# Side-chain swaps in a minibinder for a bacterial carrier domain

The target is a bacterial carrier domain-containing protein, and the binder is an 82-residue minibinder. Every structure and binding outcome here is a computer prediction, not a measurement.

Target sequence: MDEAAIRAEVLQALKTVAPEIDPATLRGDRVLREEVDLDSMDWLRFLTLLHQRLGVSIPEEDYWRFERLDDLVGYLLPRLA

Starting design: SREERAKKVKYLSTLIDDMLKKGELSKEDAEWVKANLNALIDIPPGEEEYLKIVANIIKLLKEKLPGQPQLVRVFEVTLKPN

Predicted structure:
């Protein structure tokens, strides 16, 4: 998958857990949790959903790494290419 | 590195804040956990003091949040020395 396709899948998963968001307003270079009002359980559910949909291991020990959307896309890109 | 520890602490603190908002942790317990998390930023993970603080955090979370096993596990693996 290319970067644009991965970004789209991530945003779709995010919209699943937070249906009120407008993906067009989210910037990849900003802190994601400051742009989206997700509680901690929805955030964890979002990361679990990505694992399930994309078939890529996202170990819980790495969850702290995904502060920005670009961080998550950058993690996924080499694992889905 | 200290930068990575600060990011880990910031992430874990947001989990605690949410448990406070949901009423699953008291304000007193949430503040205690966050203070102990912040202390870890400046302690190398191999130090005895680091390990003791982590153990105390995990003990409290297991006692106070028995219904949140994923949250406890995230704390355990995130704070584990590498």
């Amino acid at each position: 998958m290319d970067e644009a396709a991965i970004r789209a899948e991530v945003l779709q998963a995010l919209k699943t857990v937070a249906p009120e968001i407008d993906p067009a307003t989210l910037r990849g270079d900003r802190v994601l949790r400051e742009e989206v009002d997700l509680d901690s359980m929805d955030w964890l559910r979002f990361l679990t959903l990505l694992h399930q949909r994309l078939g890529v291991s996202i170990p819980e020990e790495d969850y702290w790494r995904f502060e920005r959307l670009d961080d998550l896309v950058g993690y996924l890109l080499p694992r889905l290419a | 590195s200290r930068e990575e520890r600060a990011k880990k602490v910031k992430y874990l603190s947001t989990l605690i804040d949410d448990m406070l908002k949901k009423g699953e942790l008291s304000k007193e317990d949430a503040e205690w956990v966050k203070a102990n998390l912040n202390a870890l930023i400046d302690i190398p993970p191999g130090e005895e003091e680091y390990l003791k603080i982590v153990a105390n955090i995990i003990k409290l979370l297991k006692e106070k949040l028995p219904g949140q096993p994923q949250l406890v596990r995230v704390f355990e693996v995130t704070l584990k020395p590498n």

The binder meets the target with helices 1 and 4. On helix 1, Glu4, Lys7, Lys8 and Tyr11 gather around the target's Trp64, while Leu15, Asp18, Met19 and Lys22 cover the target's Asp39, Ser40 and Met41. Helix 4 lays Gln70, Arg73, Val74 and Val77 along the target's Glu60. Each mutant is built on the current lead, initially this design, and compared with it.

## 1. Position 8

The first mutant has proline in place of Lys8, which rests on the target's Trp64. Its predicted binding is judged equivalent to that of the current lead, which stays.

Pro8 still touches Trp64. The binder's Gln70 gains a hydrogen bond to the target's Thr48, while Glu4, Lys10 and Thr14 lose their contacts. Proline often disrupts helices but seems tolerated this near the start of one.

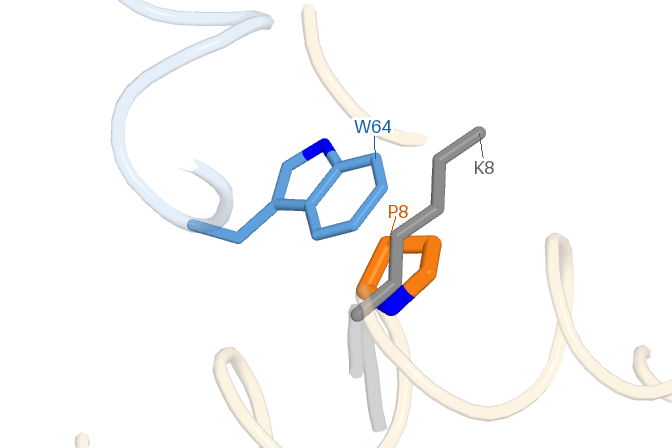
Proline in place of Lys8 beside the target's Trp64, with the old side chain gray, the new one orange and target residues blue. Only one of the repeated predictions is pictured each time, with dashes for its possible hydrogen bonds; the text goes by what most predictions agree on, which may be fewer bonds.

## 2. Positions 68 and 77

Methionine goes in place of Gln68, a loop residue grazing the target's Met41, and isoleucine in place of Val77, which lies against the target's Glu60 and Glu61. The predicted strength of binding persists, and neither swap is kept.

Met68 finds no stable partner, and Ile77 repeats valine's contacts, so the interface gains nothing evident.

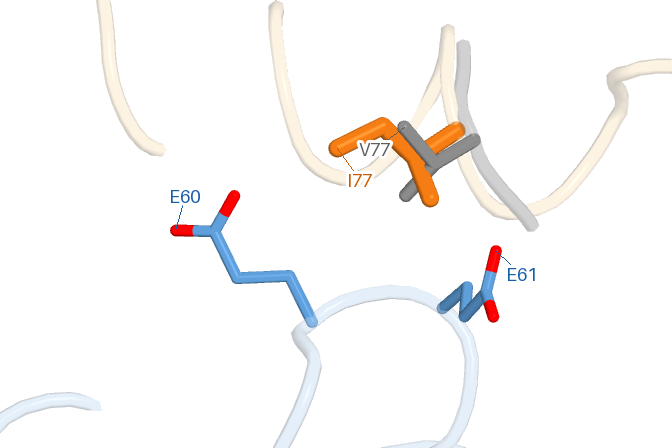
Isoleucine in place of Val77, with the target's Glu60 and Glu61.

## 3. Positions 73 and 77

This mutant has leucine in place of Arg73, which forms a salt bridge with the target's Glu60, and tyrosine in place of Val77, beside the same acidic patch. Its computed affinity comes out behind the current lead's.

The model cannot place it reliably. Leucine cannot pair with a carboxylate, and tyrosine may crowd the patch; either could be responsible.

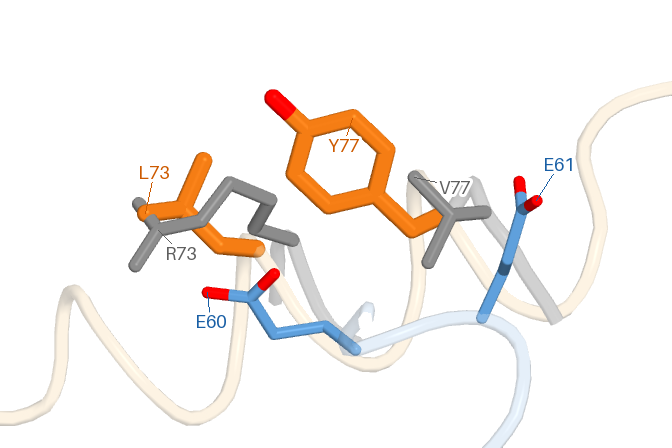
Tyrosine in place of Val77 and leucine in place of Arg73, with the target's Glu60 and Glu61.

## 4. Position 10

Arginine goes in place of Lys10, a salt-bridge partner of the target's Glu67. In the model, the binder performs like the current lead, so lysine stays.

Arg10 makes the same bridge, suggesting that either positive side chain serves.

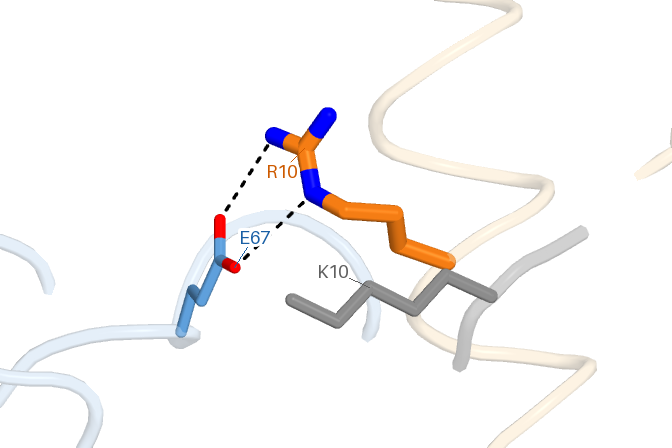
Arginine in place of Lys10, with the target's Glu67.

## 5. Positions 7 and 11

Methionine goes in place of Lys7, which touches the target's Trp64, and valine in place of Tyr11, which sits against the target's Tyr63 and Trp64. From what the model says, the pair likely diminishes binding.

No dependable binding arrangement emerges. Valine is probably too short to fill the ring's space, though the loss of Lys7 may also matter.

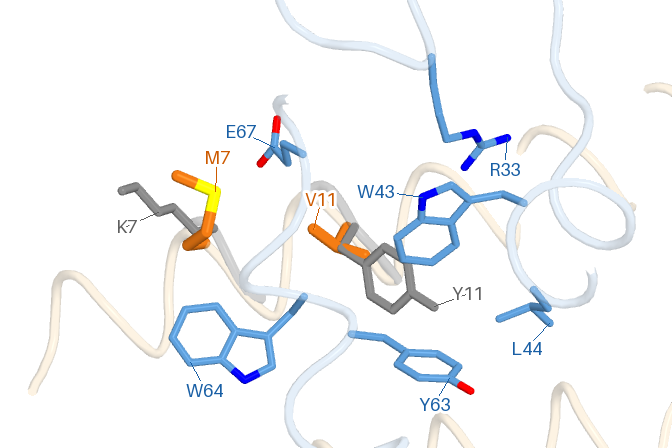
Valine in place of Tyr11 and methionine in place of Lys7, with target residues including Trp43, Tyr63 and Trp64.

## 6. Positions 8 and 11

Proline in place of Lys8 returns, now with phenylalanine in place of Tyr11. Both old residues touch the target's Trp64, and Tyr11 also meets its Tyr63. This mutant is predicted to outperform the current lead and replaces it.

The new residues keep those partners, while the binder's Glu4 and Thr78 leave Trp64 and Lys10 loses its salt bridge. Proline alone was neutral, which points to phenylalanine or the combination. The contacts do not explain the gain, but a ring without a hydroxyl may suit these aromatic surroundings better.

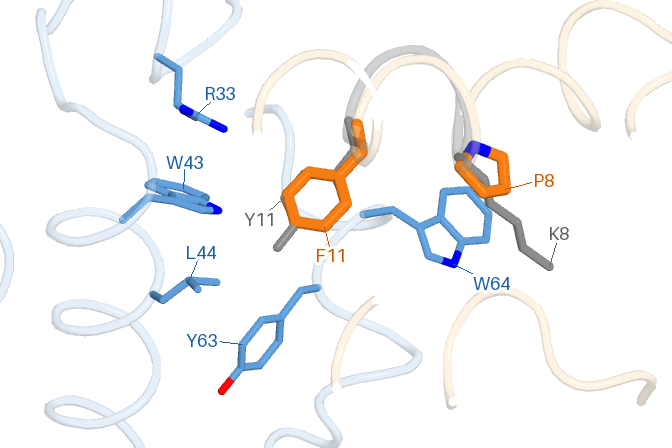
Phenylalanine in place of Tyr11 and proline in place of Lys8, with target residues including Trp43, Tyr63 and Trp64.

## 7. Position 18

Leucine goes in place of Asp18, which in the current lead bridges to the target's Arg33 and hydrogen-bonds to both backbone and side chain of its Ser40. Predicted binding is judged worse, and aspartate stays.

Leu18 merely leans on the target's Asp39, and the binder's Thr14 loses its hydrogen bond to Arg33. Leucine is similar in size but cannot make polar bonds, which probably explains the drop.

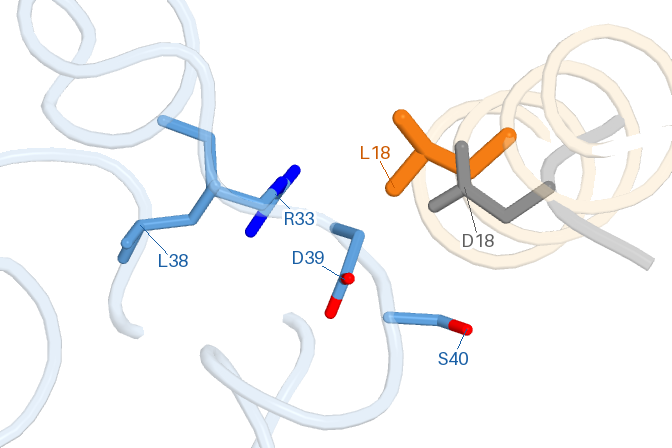
Leucine in place of Asp18, with the target's Arg33, Leu38, Asp39 and Ser40.

## 8. Position 11

Serine goes in place of Phe11, the ring against the target's Tyr63 and Trp64. The predicted strength of binding shrinks sharply.

The model finds no convincing complex. A small polar side chain presumably leaves the aromatic patch uncovered, and this time there is no second swap to blame.

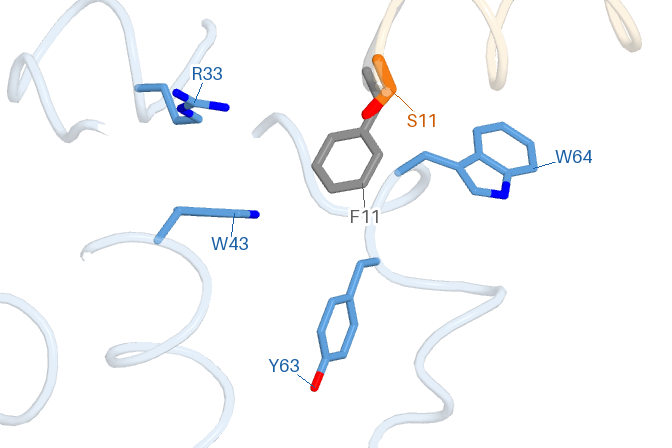
Serine in place of Phe11, with the target's Arg33, Trp43, Tyr63 and Trp64.

## 9. Position 74

Isoleucine goes in place of Val74, which contacts the target's Glu60 and Tyr63. Computed affinity comes out even with the current lead, so valine stays.

Ile74 keeps both partners and also reaches the target's Leu44. There appears to be room for another carbon, but an added contact need not bring a benefit.

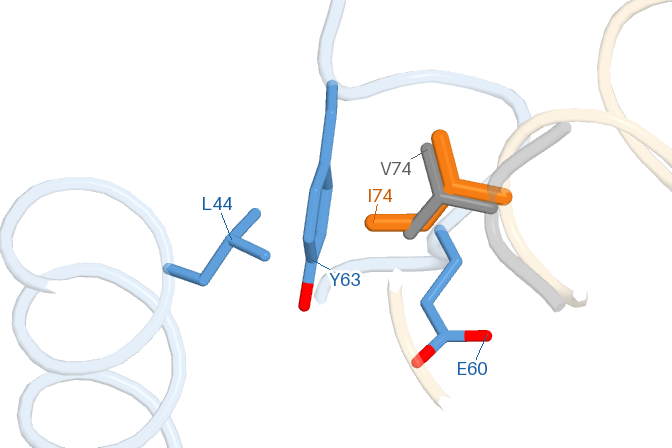
Isoleucine in place of Val74, with the target's Leu44, Glu60 and Tyr63.

## 10. Position 14

Tryptophan goes in place of Thr14, which hydrogen-bonds to the target's Arg33 and has a backbone hydrogen bond with its Ser40. The modelled binder outperforms the current lead and takes over.

Trp14 spreads across the target's Arg33, Asp39, Ser40 and Trp43. The binder's Asp18 loses its bridge to Arg33 and now lies near the like-charged Asp39. The broad indole ring apparently covers enough surface to outweigh these costs.

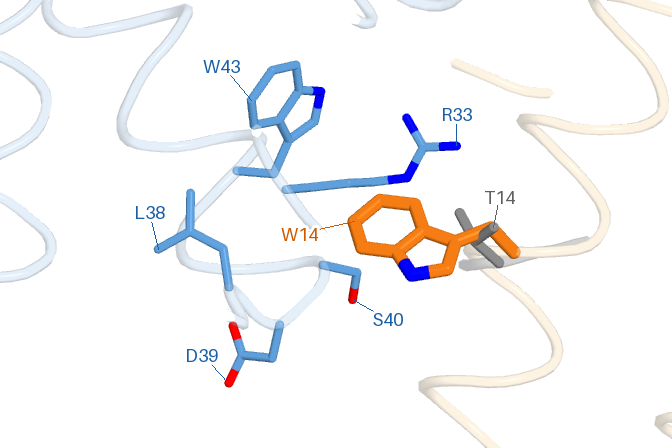
Tryptophan in place of Thr14, with the target's Arg33, Leu38, Asp39, Ser40 and Trp43.

## 11. Position 68

Phenylalanine goes in place of Gln68, which only brushes the target's Met41. According to the model, this likely enhances binding, and the mutant becomes the current lead.

Phe68 settles against Met41. The binder's Leu15 also gains contact with the target's Ser40, and Gln70 a hydrogen bond to its Thr48. Aromatic rings pair well with methionine, and a rigid ring may hold a contact that the flexible Met68 of mutant 2 did not.

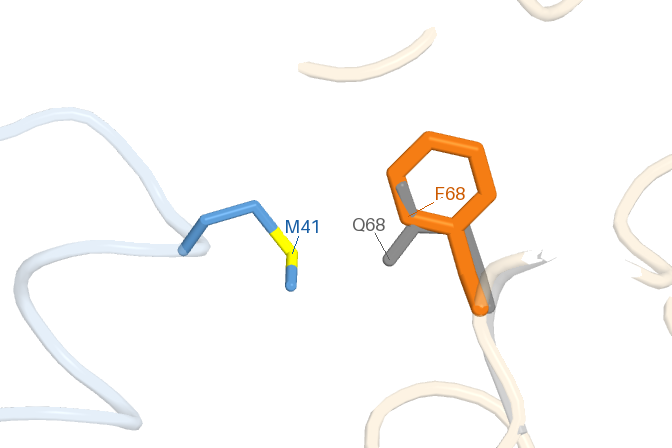
Phenylalanine in place of Gln68, with the target's Met41.

## 12. Positions 71 and 77

Isoleucine goes in place of both Leu71, at the fringe of the target's Leu44, and Val77, against its Glu60 and Glu61. The pair is predicted to underperform the current lead and is dropped.

Ile71 touches the target's Met41, and Ile77 keeps valine's partners. However, the binder's Phe11, Leu15 and Gln70 lose contact with the target's Trp43, Ser40 and Thr48, respectively. Ile77 seemed harmless in mutant 2, so altered branching at 71 may shift the fit, though that swap is not tested alone.

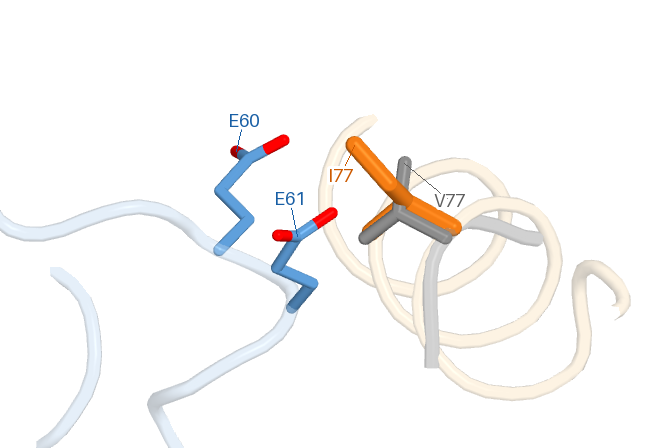
Isoleucine in place of Val77, with the target's Glu60 and Glu61.

## 13. Positions 7 and 75

Arginine goes in place of Lys7, which lies on the target's Trp64, and valine in place of Phe75, which has no lasting target contact. Predicted binding is judged better, and both swaps pass into the current lead.

Arg7 stays on Trp64 and adds a salt bridge to the target's Glu67, while Val75 remains off the interface. Arginine's flat, charged end suits a site offering both a ring and a carboxylate. Val75 could act through the binder's own packing, however, so the credit cannot be assigned.

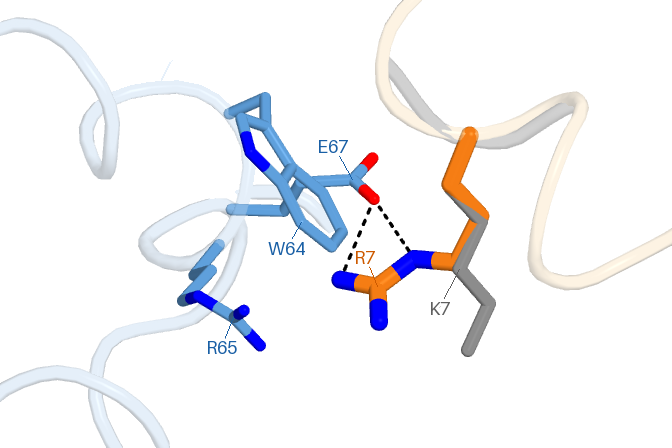
Arginine in place of Lys7, with the target's Trp64, Arg65 and Glu67.

## 14. Positions 11 and 22

Arginine goes in place of Phe11, now nestled against the target's Trp43, Tyr63 and Trp64, and glutamate in place of Lys22, which bridges to its Asp39. The expected strength of binding shrinks drastically.

The binder's position becomes too uncertain to read contacts. Both swaps are plausible causes: one brings charge into an aromatic patch, and the other turns attraction to Asp39 into repulsion.

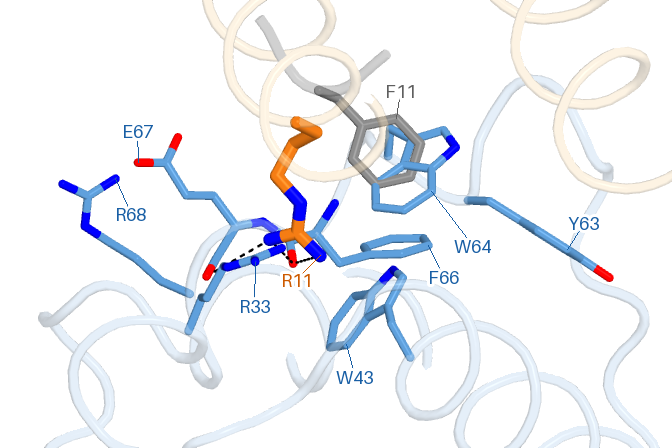
Arginine in place of Phe11, with target residues including Arg33, Trp43, Tyr63 and Trp64.

## 15. Position 15

Lysine goes in place of Leu15, which sits against the target's Ser40. Computed affinity comes out far behind the current lead's.

Lys15 still touches Ser40, and the binder's Gln70 loses its bond to the target's Thr48. These small changes hardly explain so large a drop. Partly burying a charge without a partner may be the real cost.

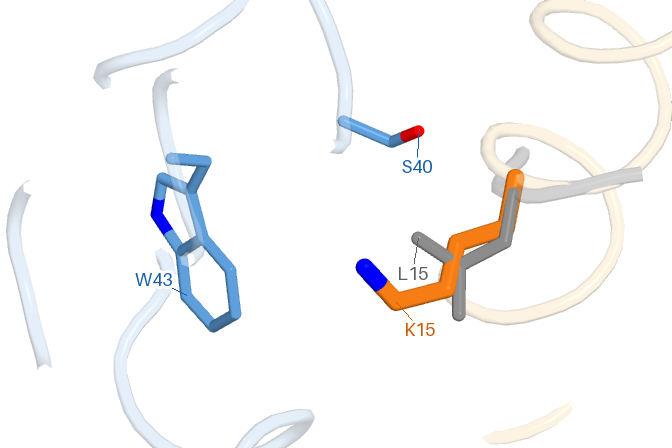
Lysine in place of Leu15, with the target's Ser40 and Trp43.

## 16. Position 11

Glycine goes in place of Phe11, the partner of the target's Trp43, Tyr63 and Trp64. The modelled binder underperforms the current lead by a wide margin.

As with serine, no trustworthy complex forms. Losing the ring probably empties the aromatic site, and glycine may also loosen the helix.

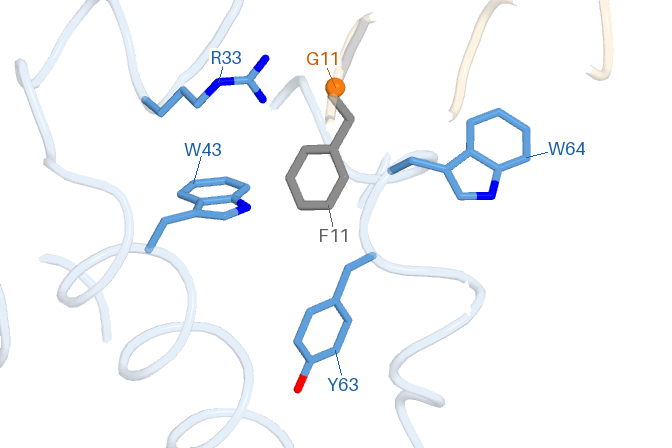
Glycine in place of Phe11, laid onto the earlier design's pose, with the target's Arg33, Trp43, Tyr63 and Trp64.

## 17. Positions 19 and 77

Leucine goes in place of both Met19, now just skimming the target's Ser40, and Val77, against its Glu60 and Glu61. From what the model says, the pair likely has no effect on binding, and the current lead stands.

Leu19 makes no persistent contact, and Leu77 keeps only Glu61. Both positions seem to tolerate modest aliphatic changes.

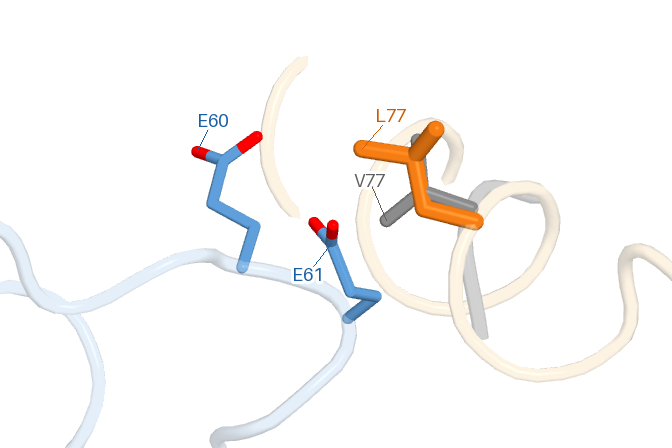
Leucine in place of Val77, with the target's Glu60 and Glu61.

## 18. Positions 22 and 71

Leucine goes in place of Lys22, the salt-bridge partner of the target's Asp39, and lysine in place of Leu71, which lightly touches its Ser40 and Leu44. This mutant is predicted to underperform the current lead.

Leu22 touches Asp39 without the bridge. Lys71 hydrogen-bonds to Ser40 and rests on Leu44, but the binder's Leu15, Phe68 and Gln70 lose their contacts with the target's Ser40, Met41 and Thr48, respectively. The missing charge pair, the disturbed packing or both could be at fault.

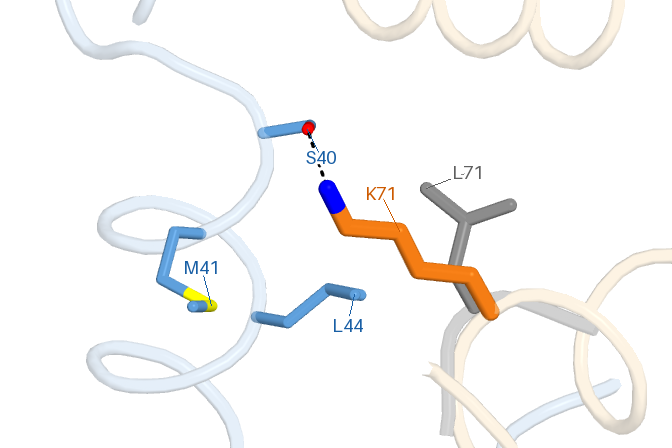
Lysine in place of Leu71, with the target's Ser40, Met41 and Leu44.

## 19. Positions 18 and 71

Glutamine goes in place of Asp18, which hydrogen-bonds to the target's Ser40 close to its Asp39, and phenylalanine in place of Leu71, at the edge of Ser40 and the target's Leu44. Predicted binding is judged far worse, and neither swap is kept.

Gln18 trades the Ser40 bonds for one to the backbone of the target's Leu38, and Phe71 meets Ser40. The binder's Leu15, Met19 and Val74 gain contacts, while Trp14 leaves Asp39. As in mutant 7, the lost Ser40 bonds may be costly, though bulk at 71 could contribute.

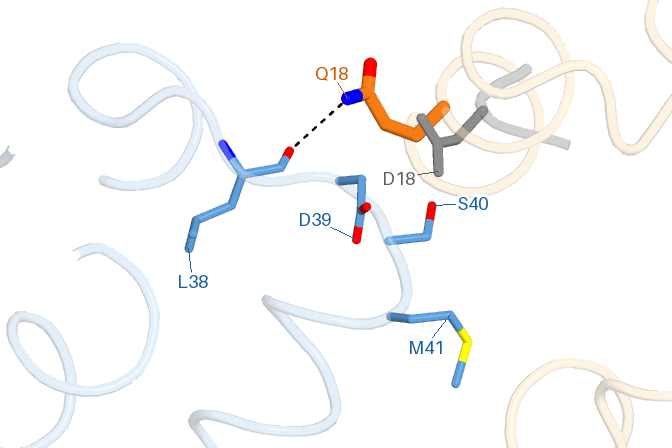
Glutamine in place of Asp18, with the target's Leu38, Asp39, Ser40 and Met41.

## What this target wants

The best design overall is mutant 13, carrying Arg7, Pro8, Phe11, Trp14, Phe68 and Val75. It is predicted to bind far better than the start, with a confidently modelled interface.

Final design: SREERARPVKFLSWLIDDMLKKGELSKEDAEWVKANLNALIDIPPGEEEYLKIVANIIKLLKEKLPGFPQLVRVVEVTLKPN

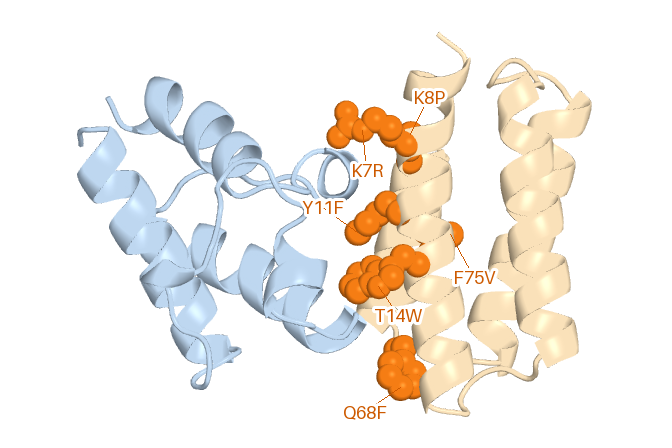
The final complex, with the target pale blue, the binder pale orange and side chains that differ from the start as orange spheres.

The predictions favor aromatic side chains at three binder positions: phenylalanine at 11 against the target's Trp43, Tyr63 and Trp64, tryptophan at 14 across its Arg33, Asp39, Ser40 and Trp43, and phenylalanine at 68 on its Met41. At the target's Ser40, they favor nonpolar Leu15 and the hydrogen bonds of Asp18.

Around these, the preferred design pairs positive side chains with target acids: Arg7 with Glu67, Lys22 with Asp39 and Arg73 with Glu60, although none is tested alone. The binder's Gln70 hydrogen-bonds to the target's Thr48 and Glu60, and modest aliphatic residues suffice at 74 and 77.

The predictions argue against losing the ring at 11, putting lysine at 15 or removing aspartate from 18. Leu71 also looks best left alone, since every mutant changing it fares worse in the model, though always alongside another swap.